Reshaping a nanobody against a Flavobacteriaceae GIY-YIG nuclease family protein

The target, a GIY-YIG nuclease family protein or possibly one domain of it: EHLTVNQRVLGSSPRGGAKSHTSFSVAFLLSSMMHFVYIIYSQKVDQYYIGETEDIENRLLKHNTGFFKNSFTAKTNDWKLFFSISCYNRTQAQKIEKHIKKMKSRKYIQNLKKHPNISKKLLLKY

The starting nanobody: DVQLQASGGGSVQAGGSLRLSCVASQNISDFNMMGWYRQVPGSQRERVALIDRFIIRYAGSVEGRFTISRDNAKNSIYLQMNNLKPEDSAVYYCRAFLDSAYWGQGTQVTVSS

The site centres on the target's strand residues Lys80 to Cys87, with Tyr88, Met34 and Phe36 nearby. Helices supply Ile56, Glu57 and Leu60 in one patch, and Pro116, Ser119, Lys120 and Leu123 in another. Numbering is sequential along each chain, with no antibody scheme, and every swap is in the nanobody. Each effect described here comes from a computed assessment of a predicted structure, and nothing is measured.

Round 1. Ala101Phe enlarges a CDR3 residue that rests against target Glu57. The variant is predicted to bind more weakly, so the starting design remains the running best. The new ring reaches target Ile56, Glu57, Leu60 and Leu81, but the pose shifts and the nanobody's Phe97 loses Glu57. The two rings may be competing for one patch.

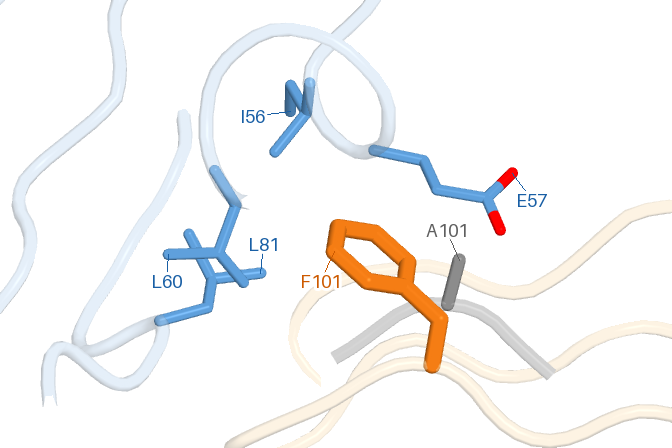
Ala101Phe beside target Ile56, Glu57, Leu60 and Leu81, with the old side chain gray, the new one orange and target residues blue. Dashes in these pictures mark polar contacts in a single prediction; a bond that most other predictions lack is treated as absent in the text.

Round 2. Leu50Phe/Phe97Lys changes a CDR2 leucine lying on target Met34 and Phe36, and the CDR3 ring covering target Ile56, Glu57 and Leu81. Predicted affinity decreases sharply, and the pair is dropped. No reliable pose emerges. Crowding at 50 or a charge on the largely hydrophobic patch beside 97 could be responsible.

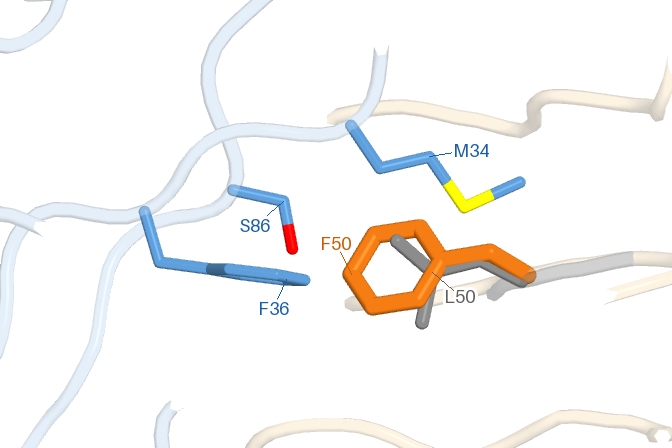
Leu50Phe overlaid on the earlier pose, near target Met34, Phe36 and Ser86.

Round 3. Met33Gln puts a polar side chain of similar length at a CDR1 position touching target Phe36. The modelled interaction gets much stronger, making this the running best. Gln33 keeps the Phe36 contact, while the nanobody's Phe54 gains target Phe83 and Ile85 and its Phe97 gains Leu60. Its Ile55 leaves target Leu123, and its Arg95 stops packing against Glu57. The benefit seems indirect, perhaps from better seating of the two rings.

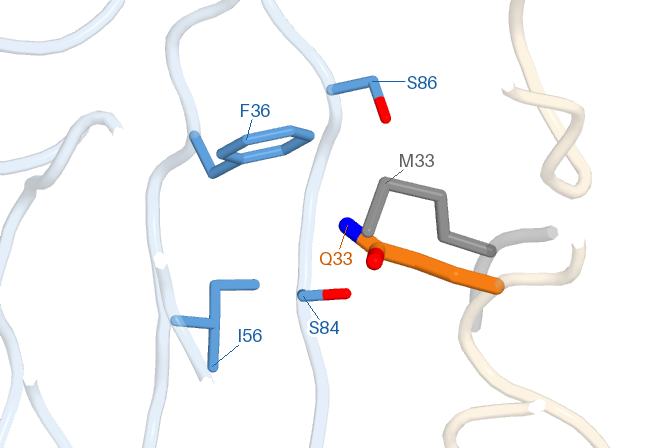
Met33Gln with target Phe36, Ile56, Ser84 and Ser86.

Round 4. Leu98Lys/Ser100Arg adds two positive charges to CDR3, where Leu98 only grazes target Leu81 and Ser100 has no lasting contact. This version is predicted to bind much more weakly and is set aside. Its placement is uncertain, and the sparse original contacts do not explain the loss.

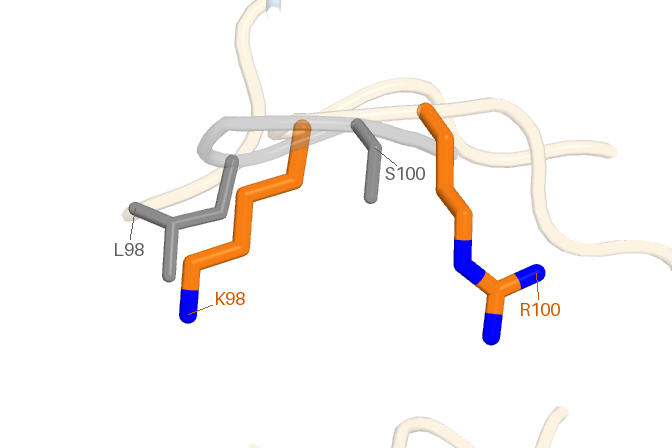
Leu98Lys/Ser100Arg, with no target residue close enough to draw.

Round 5. Ile55Gly/Ser100Arg removes a CDR2 side chain lying against target Ser86, Cys87 and Tyr88, and lengthens the free serine in CDR3. Predicted affinity increases, and both swaps join Gln33 in the running best. Gly55 just brushes target Ser86, and Arg100 just brushes Leu60. The pose shifts, and the nanobody's Gln33, Leu50 and Arg57 lose packing on target Phe36, Met34 and Tyr88, respectively. Glycine might let the loop settle more comfortably, but the contacts do not account for the gain, and neither swap can claim it alone.

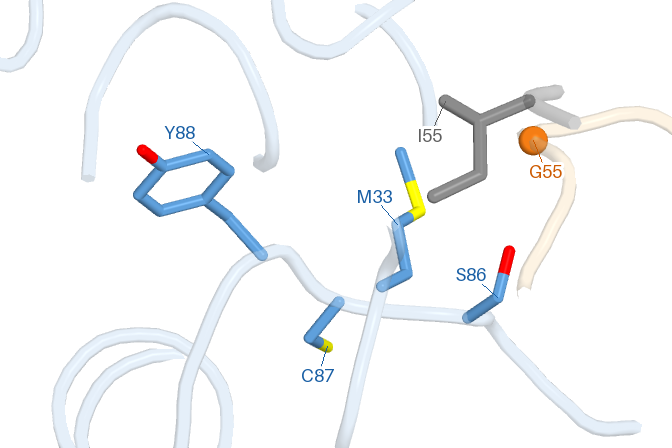
Ile55Gly near target Met33, Ser86, Cys87 and Tyr88.

Round 6. Phe97Ala/Leu98Lys trims the ring spanning target Ile56, Glu57, Leu60 and Leu81, and charges its neighbour at the edge of Leu81. The modelled interaction gets far weaker, with no dependable pose, so the running best stands. Removing the ring with nothing to replace it probably leaves that patch uncovered.

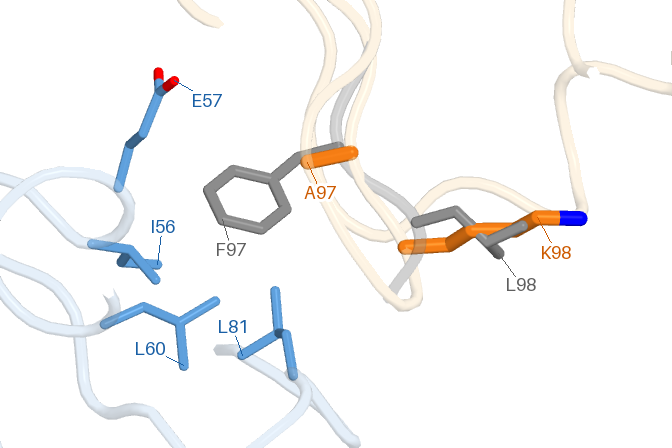
Phe97Ala/Leu98Lys overlaid on the earlier pose, beside target Ile56, Glu57, Leu60 and Leu81.

Round 7. Leu98Lys/Ala101Phe alters the leucine skimming target Leu81 and the alanine on target Glu57. A steep decrease in predicted affinity rules the pair out. The complex cannot be placed with confidence. Phe97 is still present in the nanobody, so the rings may again be crowding each other.

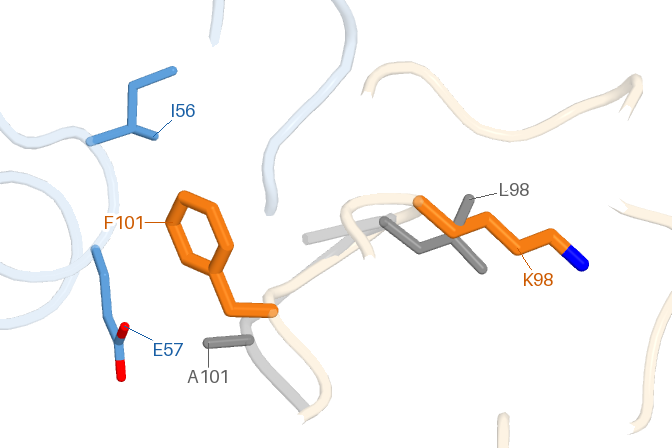
Leu98Lys/Ala101Phe near target Ile56 and Glu57.

Round 8. Asp99Glu/Ala101Phe combines the ring at the Glu57 contact with a longer acid at 99, where aspartate lies against target Lys80 and forms a backbone-to-backbone hydrogen bond with Leu81. The design is predicted to bind far more weakly and is discarded. No clear pose forms. Glutamate keeps both the charge and the backbone groups, so the extra ring is the likelier cause.

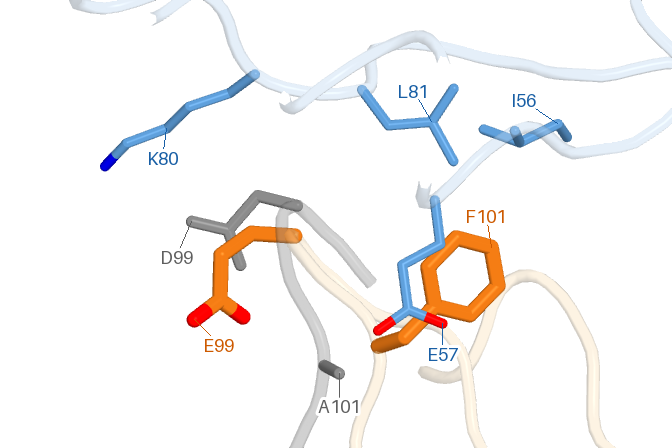
Asp99Glu/Ala101Phe with target Ile56, Glu57, Lys80 and Leu81.

Round 9. Asn32Leu replaces a CDR1 residue that touches target Leu81 and Phe83 and hydrogen-bonds to the backbone of Ser84. Predicted affinity decreases greatly, so asparagine stays. The variant has no trustworthy pose. Leucine is similar in size but has no polar side-chain group, which suggests that the bond to the target strand matters.

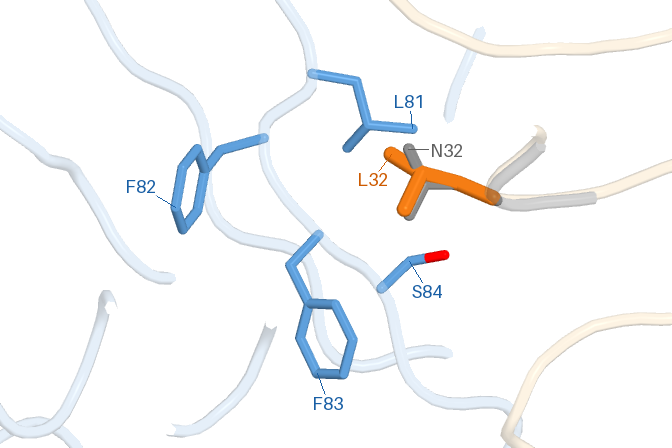
Asn32Leu overlaid on the earlier pose, along target Leu81, Phe82, Phe83 and Ser84.

Round 10. Leu50Trp/Gly55Ser enlarges two CDR2 residues, one resting on target Phe36 and the other barely reaching Ser86. The modelled interaction becomes much weaker, and neither swap is kept. The pose is unresolved. As in round 2, an aromatic at 50 may be too bulky, though losing glycine's flexibility could also contribute.

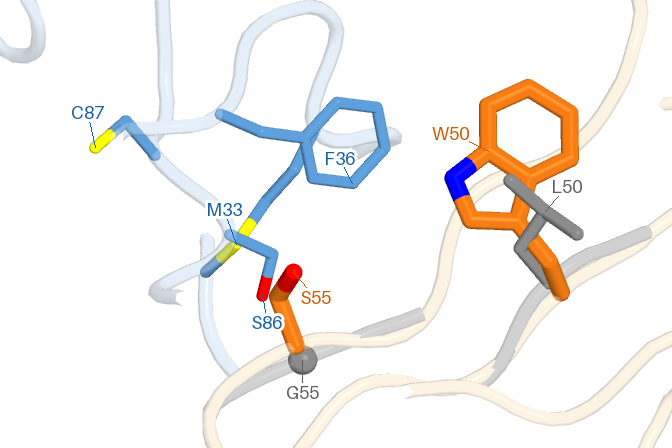
Leu50Trp/Gly55Ser overlaid on the earlier pose, near target Met33, Phe36, Ser86 and Cys87.

Round 11. Asp52Gln/Phe54Tyr changes two more CDR2 residues. Asp52 hydrogen-bonds to both the backbone and side chain of target Ser86, while Phe54 nestles among target Phe83, Ile85, Pro116, Ser119, Lys120 and Leu123. The pair is predicted to bind much more weakly and is dropped. No convincing pose remains. Glutamine may overshoot the serine, or tyrosine's hydroxyl may fit poorly in a mostly nonpolar pocket.

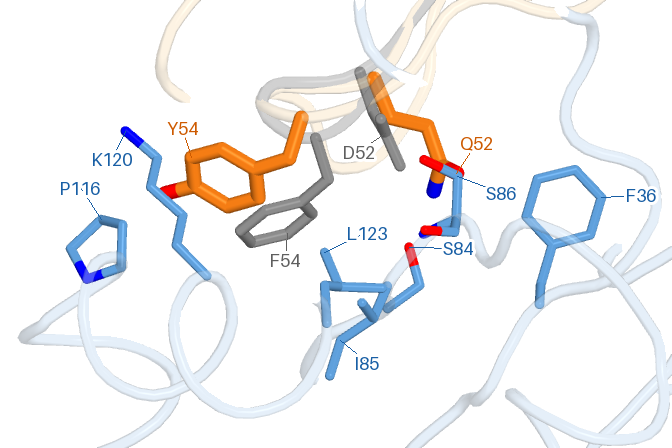
Asp52Gln/Phe54Tyr overlaid on the earlier pose, with target Ile85, Ser86, Pro116, Lys120 and Leu123.

Round 12. Ala101Phe returns alone at the target Glu57 contact, now in a design carrying Gln33, Gly55 and Arg100. Predicted affinity decreases heavily, leaving the running best unchanged. There is no reliable pose. This swap is therefore enough to produce a loss like those of rounds 7 and 8, plausibly through crowding with the nanobody's Phe97.

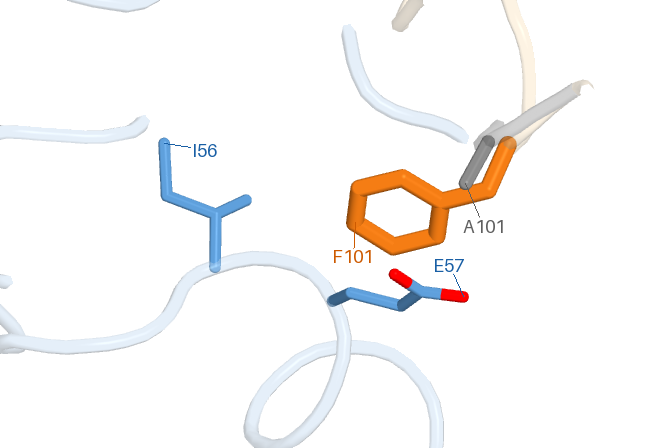
Ala101Phe overlaid on the earlier pose, beside target Ile56 and Glu57.

Round 13. Asp52Val/Tyr58Lys replaces the hydrogen-bond partner of target Ser86 and a CDR2 tyrosine that grazes target Ser32. The modelled interaction gets far weaker, and the variant is set aside without a settled pose. Valine's side chain cannot hydrogen-bond, a likely cost, although the lysine's share is unknown.

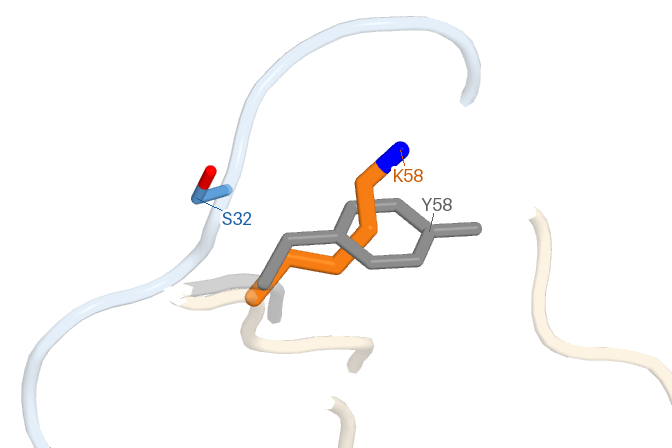
Tyr58Lys overlaid on the earlier pose, near target Ser32.

Round 14. Tyr58Trp/Ala101Ser enlarges the ring near target Ser32 and adds a hydroxyl at the target Glu57 contact. The result is predicted to bind much more weakly and is not kept. In a shifted pose, Trp58 brushes target Gln7 and Met34, and Ser101 hydrogen-bonds to Glu57. The nanobody's Leu50 regains target Met34, and its Arg57 trades a bond to the backbone of target Met33 for contacts with Ser86. Its Asn32, however, loses both target Phe83 and the Ser84 bond, which may outweigh the gains.

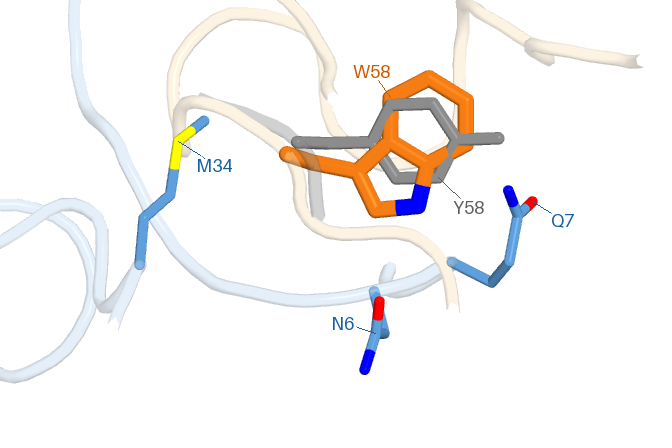
Tyr58Trp near target Asn6, Gln7 and Met34, with the old binder overlaid on the new pose.

Round 15. Gln33Asn/Ala101Asn shortens a residue now in light contact with target Phe36, Ile56 and Ser84, and puts an amide against target Glu57. Predicted affinity decreases markedly, so both swaps are dropped. The pose is uncertain, and the earlier contacts do not single out a cause.

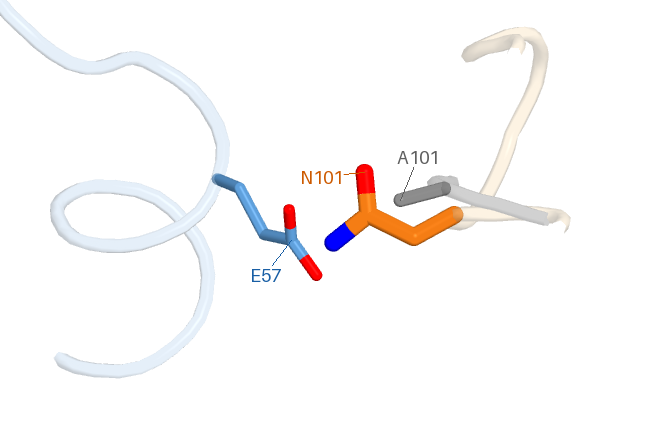
Ala101Asn overlaid on the earlier pose, next to target Glu57.

Round 16. Phe97Ala/Ala101Phe removes the ring on target Ile56, Glu57, Leu60 and Leu81, and installs one where alanine meets Glu57. This design is predicted to bind more tightly and becomes the running best. Phe101 takes over target Ile56, Glu57 and Leu81, while Ala97 barely reaches Leu81. The nanobody's Leu50 regains target Met34, and its framework Trp103 now leans on Glu57. Since Ala101Phe alone lowers predicted affinity, the patch appears to have room for one ring, with alanine at 97 clearing the way.

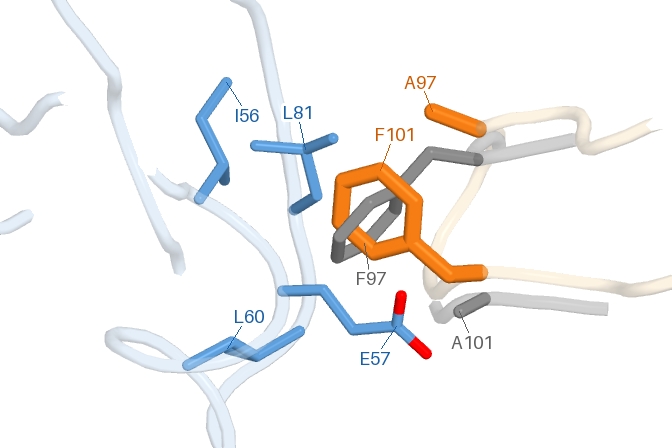
Phe97Ala/Ala101Phe beside target Ile56, Glu57, Leu60 and Leu81.

Round 17. Gln33Val/Asp52Ser changes the glutamine skimming target Phe36 and Ile56, and shortens the partner of target Ser86. The modelled interaction gets much weaker, so the running best holds. No dependable pose appears. Serine may be too short to make both of aspartate's bonds, though valine at 33 could share the blame.

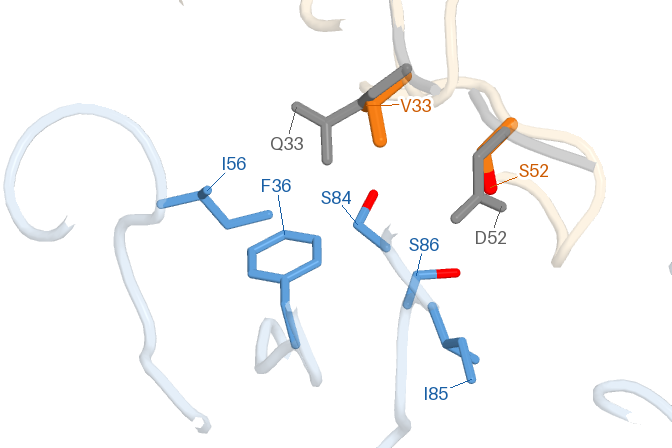
Gln33Val/Asp52Ser overlaid on the earlier pose, with target Phe36, Ile56, Ser84, Ile85 and Ser86.

Round 18. Leu98Lys/Asp99Glu alters the leucine grazing target Leu81 and the acid that touches Lys80 and pairs with the Leu81 backbone. Predicted affinity is essentially unchanged, and the running best is retained. Both new residues keep the old contacts, and the nanobody's Phe101 adds target Leu60. This tolerance suggests that the earlier losses involving Lys98 or Glu99 depended on the surrounding sequence.

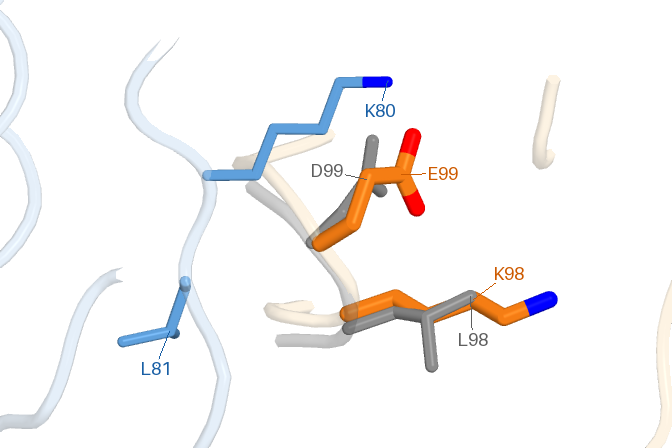
Leu98Lys/Asp99Glu beside target Lys80 and Leu81.

The best design overall comes from round 16 and carries Met33Gln/Ile55Gly/Phe97Ala/Ser100Arg/Ala101Phe. It has a confidently modelled interface and is predicted to bind much more tightly than the start.

Its sequence: DVQLQASGGGSVQAGGSLRLSCVASQNISDFNQMGWYRQVPGSQRERVALIDRFGIRYAGSVEGRFTISRDNAKNSIYLQMNNLKPEDSAVYYCRAALDRFYWGQGTQVTVSS

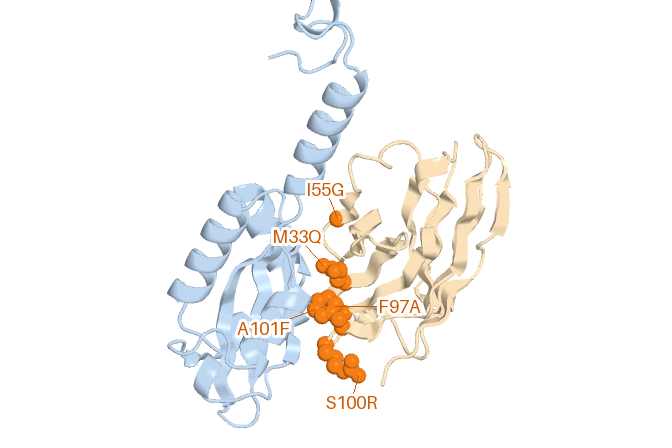
The final complex, with the target pale blue, the nanobody pale orange and side chains that differ from the start as orange spheres.

Against this target, the predictions favor short polar side chains along the strand: nanobody Asn32 bonding to the backbone of target Ser84, and Asp52 bonding to Ser86. Nanobody position 99 pairs its backbone with target Leu81 and lies against Lys80, and either acid appears to serve.

They also favor two well-seated rings on the nanobody. Phe54 fills the pocket around target Phe83, Ile85 and Leu123. Phe101 covers target Ile56, Glu57 and Leu81, with a small residue at 97. The nanobody's Arg95 adds a salt bridge to target Glu57, and its Trp103 a hydrogen bond. Its Leu50 rests on target Met34 and Phe36, with Arg47 and Arg57 also touching Met34. Glutamine is preferred to methionine at 33, while Gly55 and Arg100 are supported only as a pair.

The predictions argue against rings at both 97 and 101, and against leucine at 32. They also discourage a ring at neither CDR3 position, aromatics at 50 and replacement of Asp52 or Phe54, though those warnings rest on paired swaps.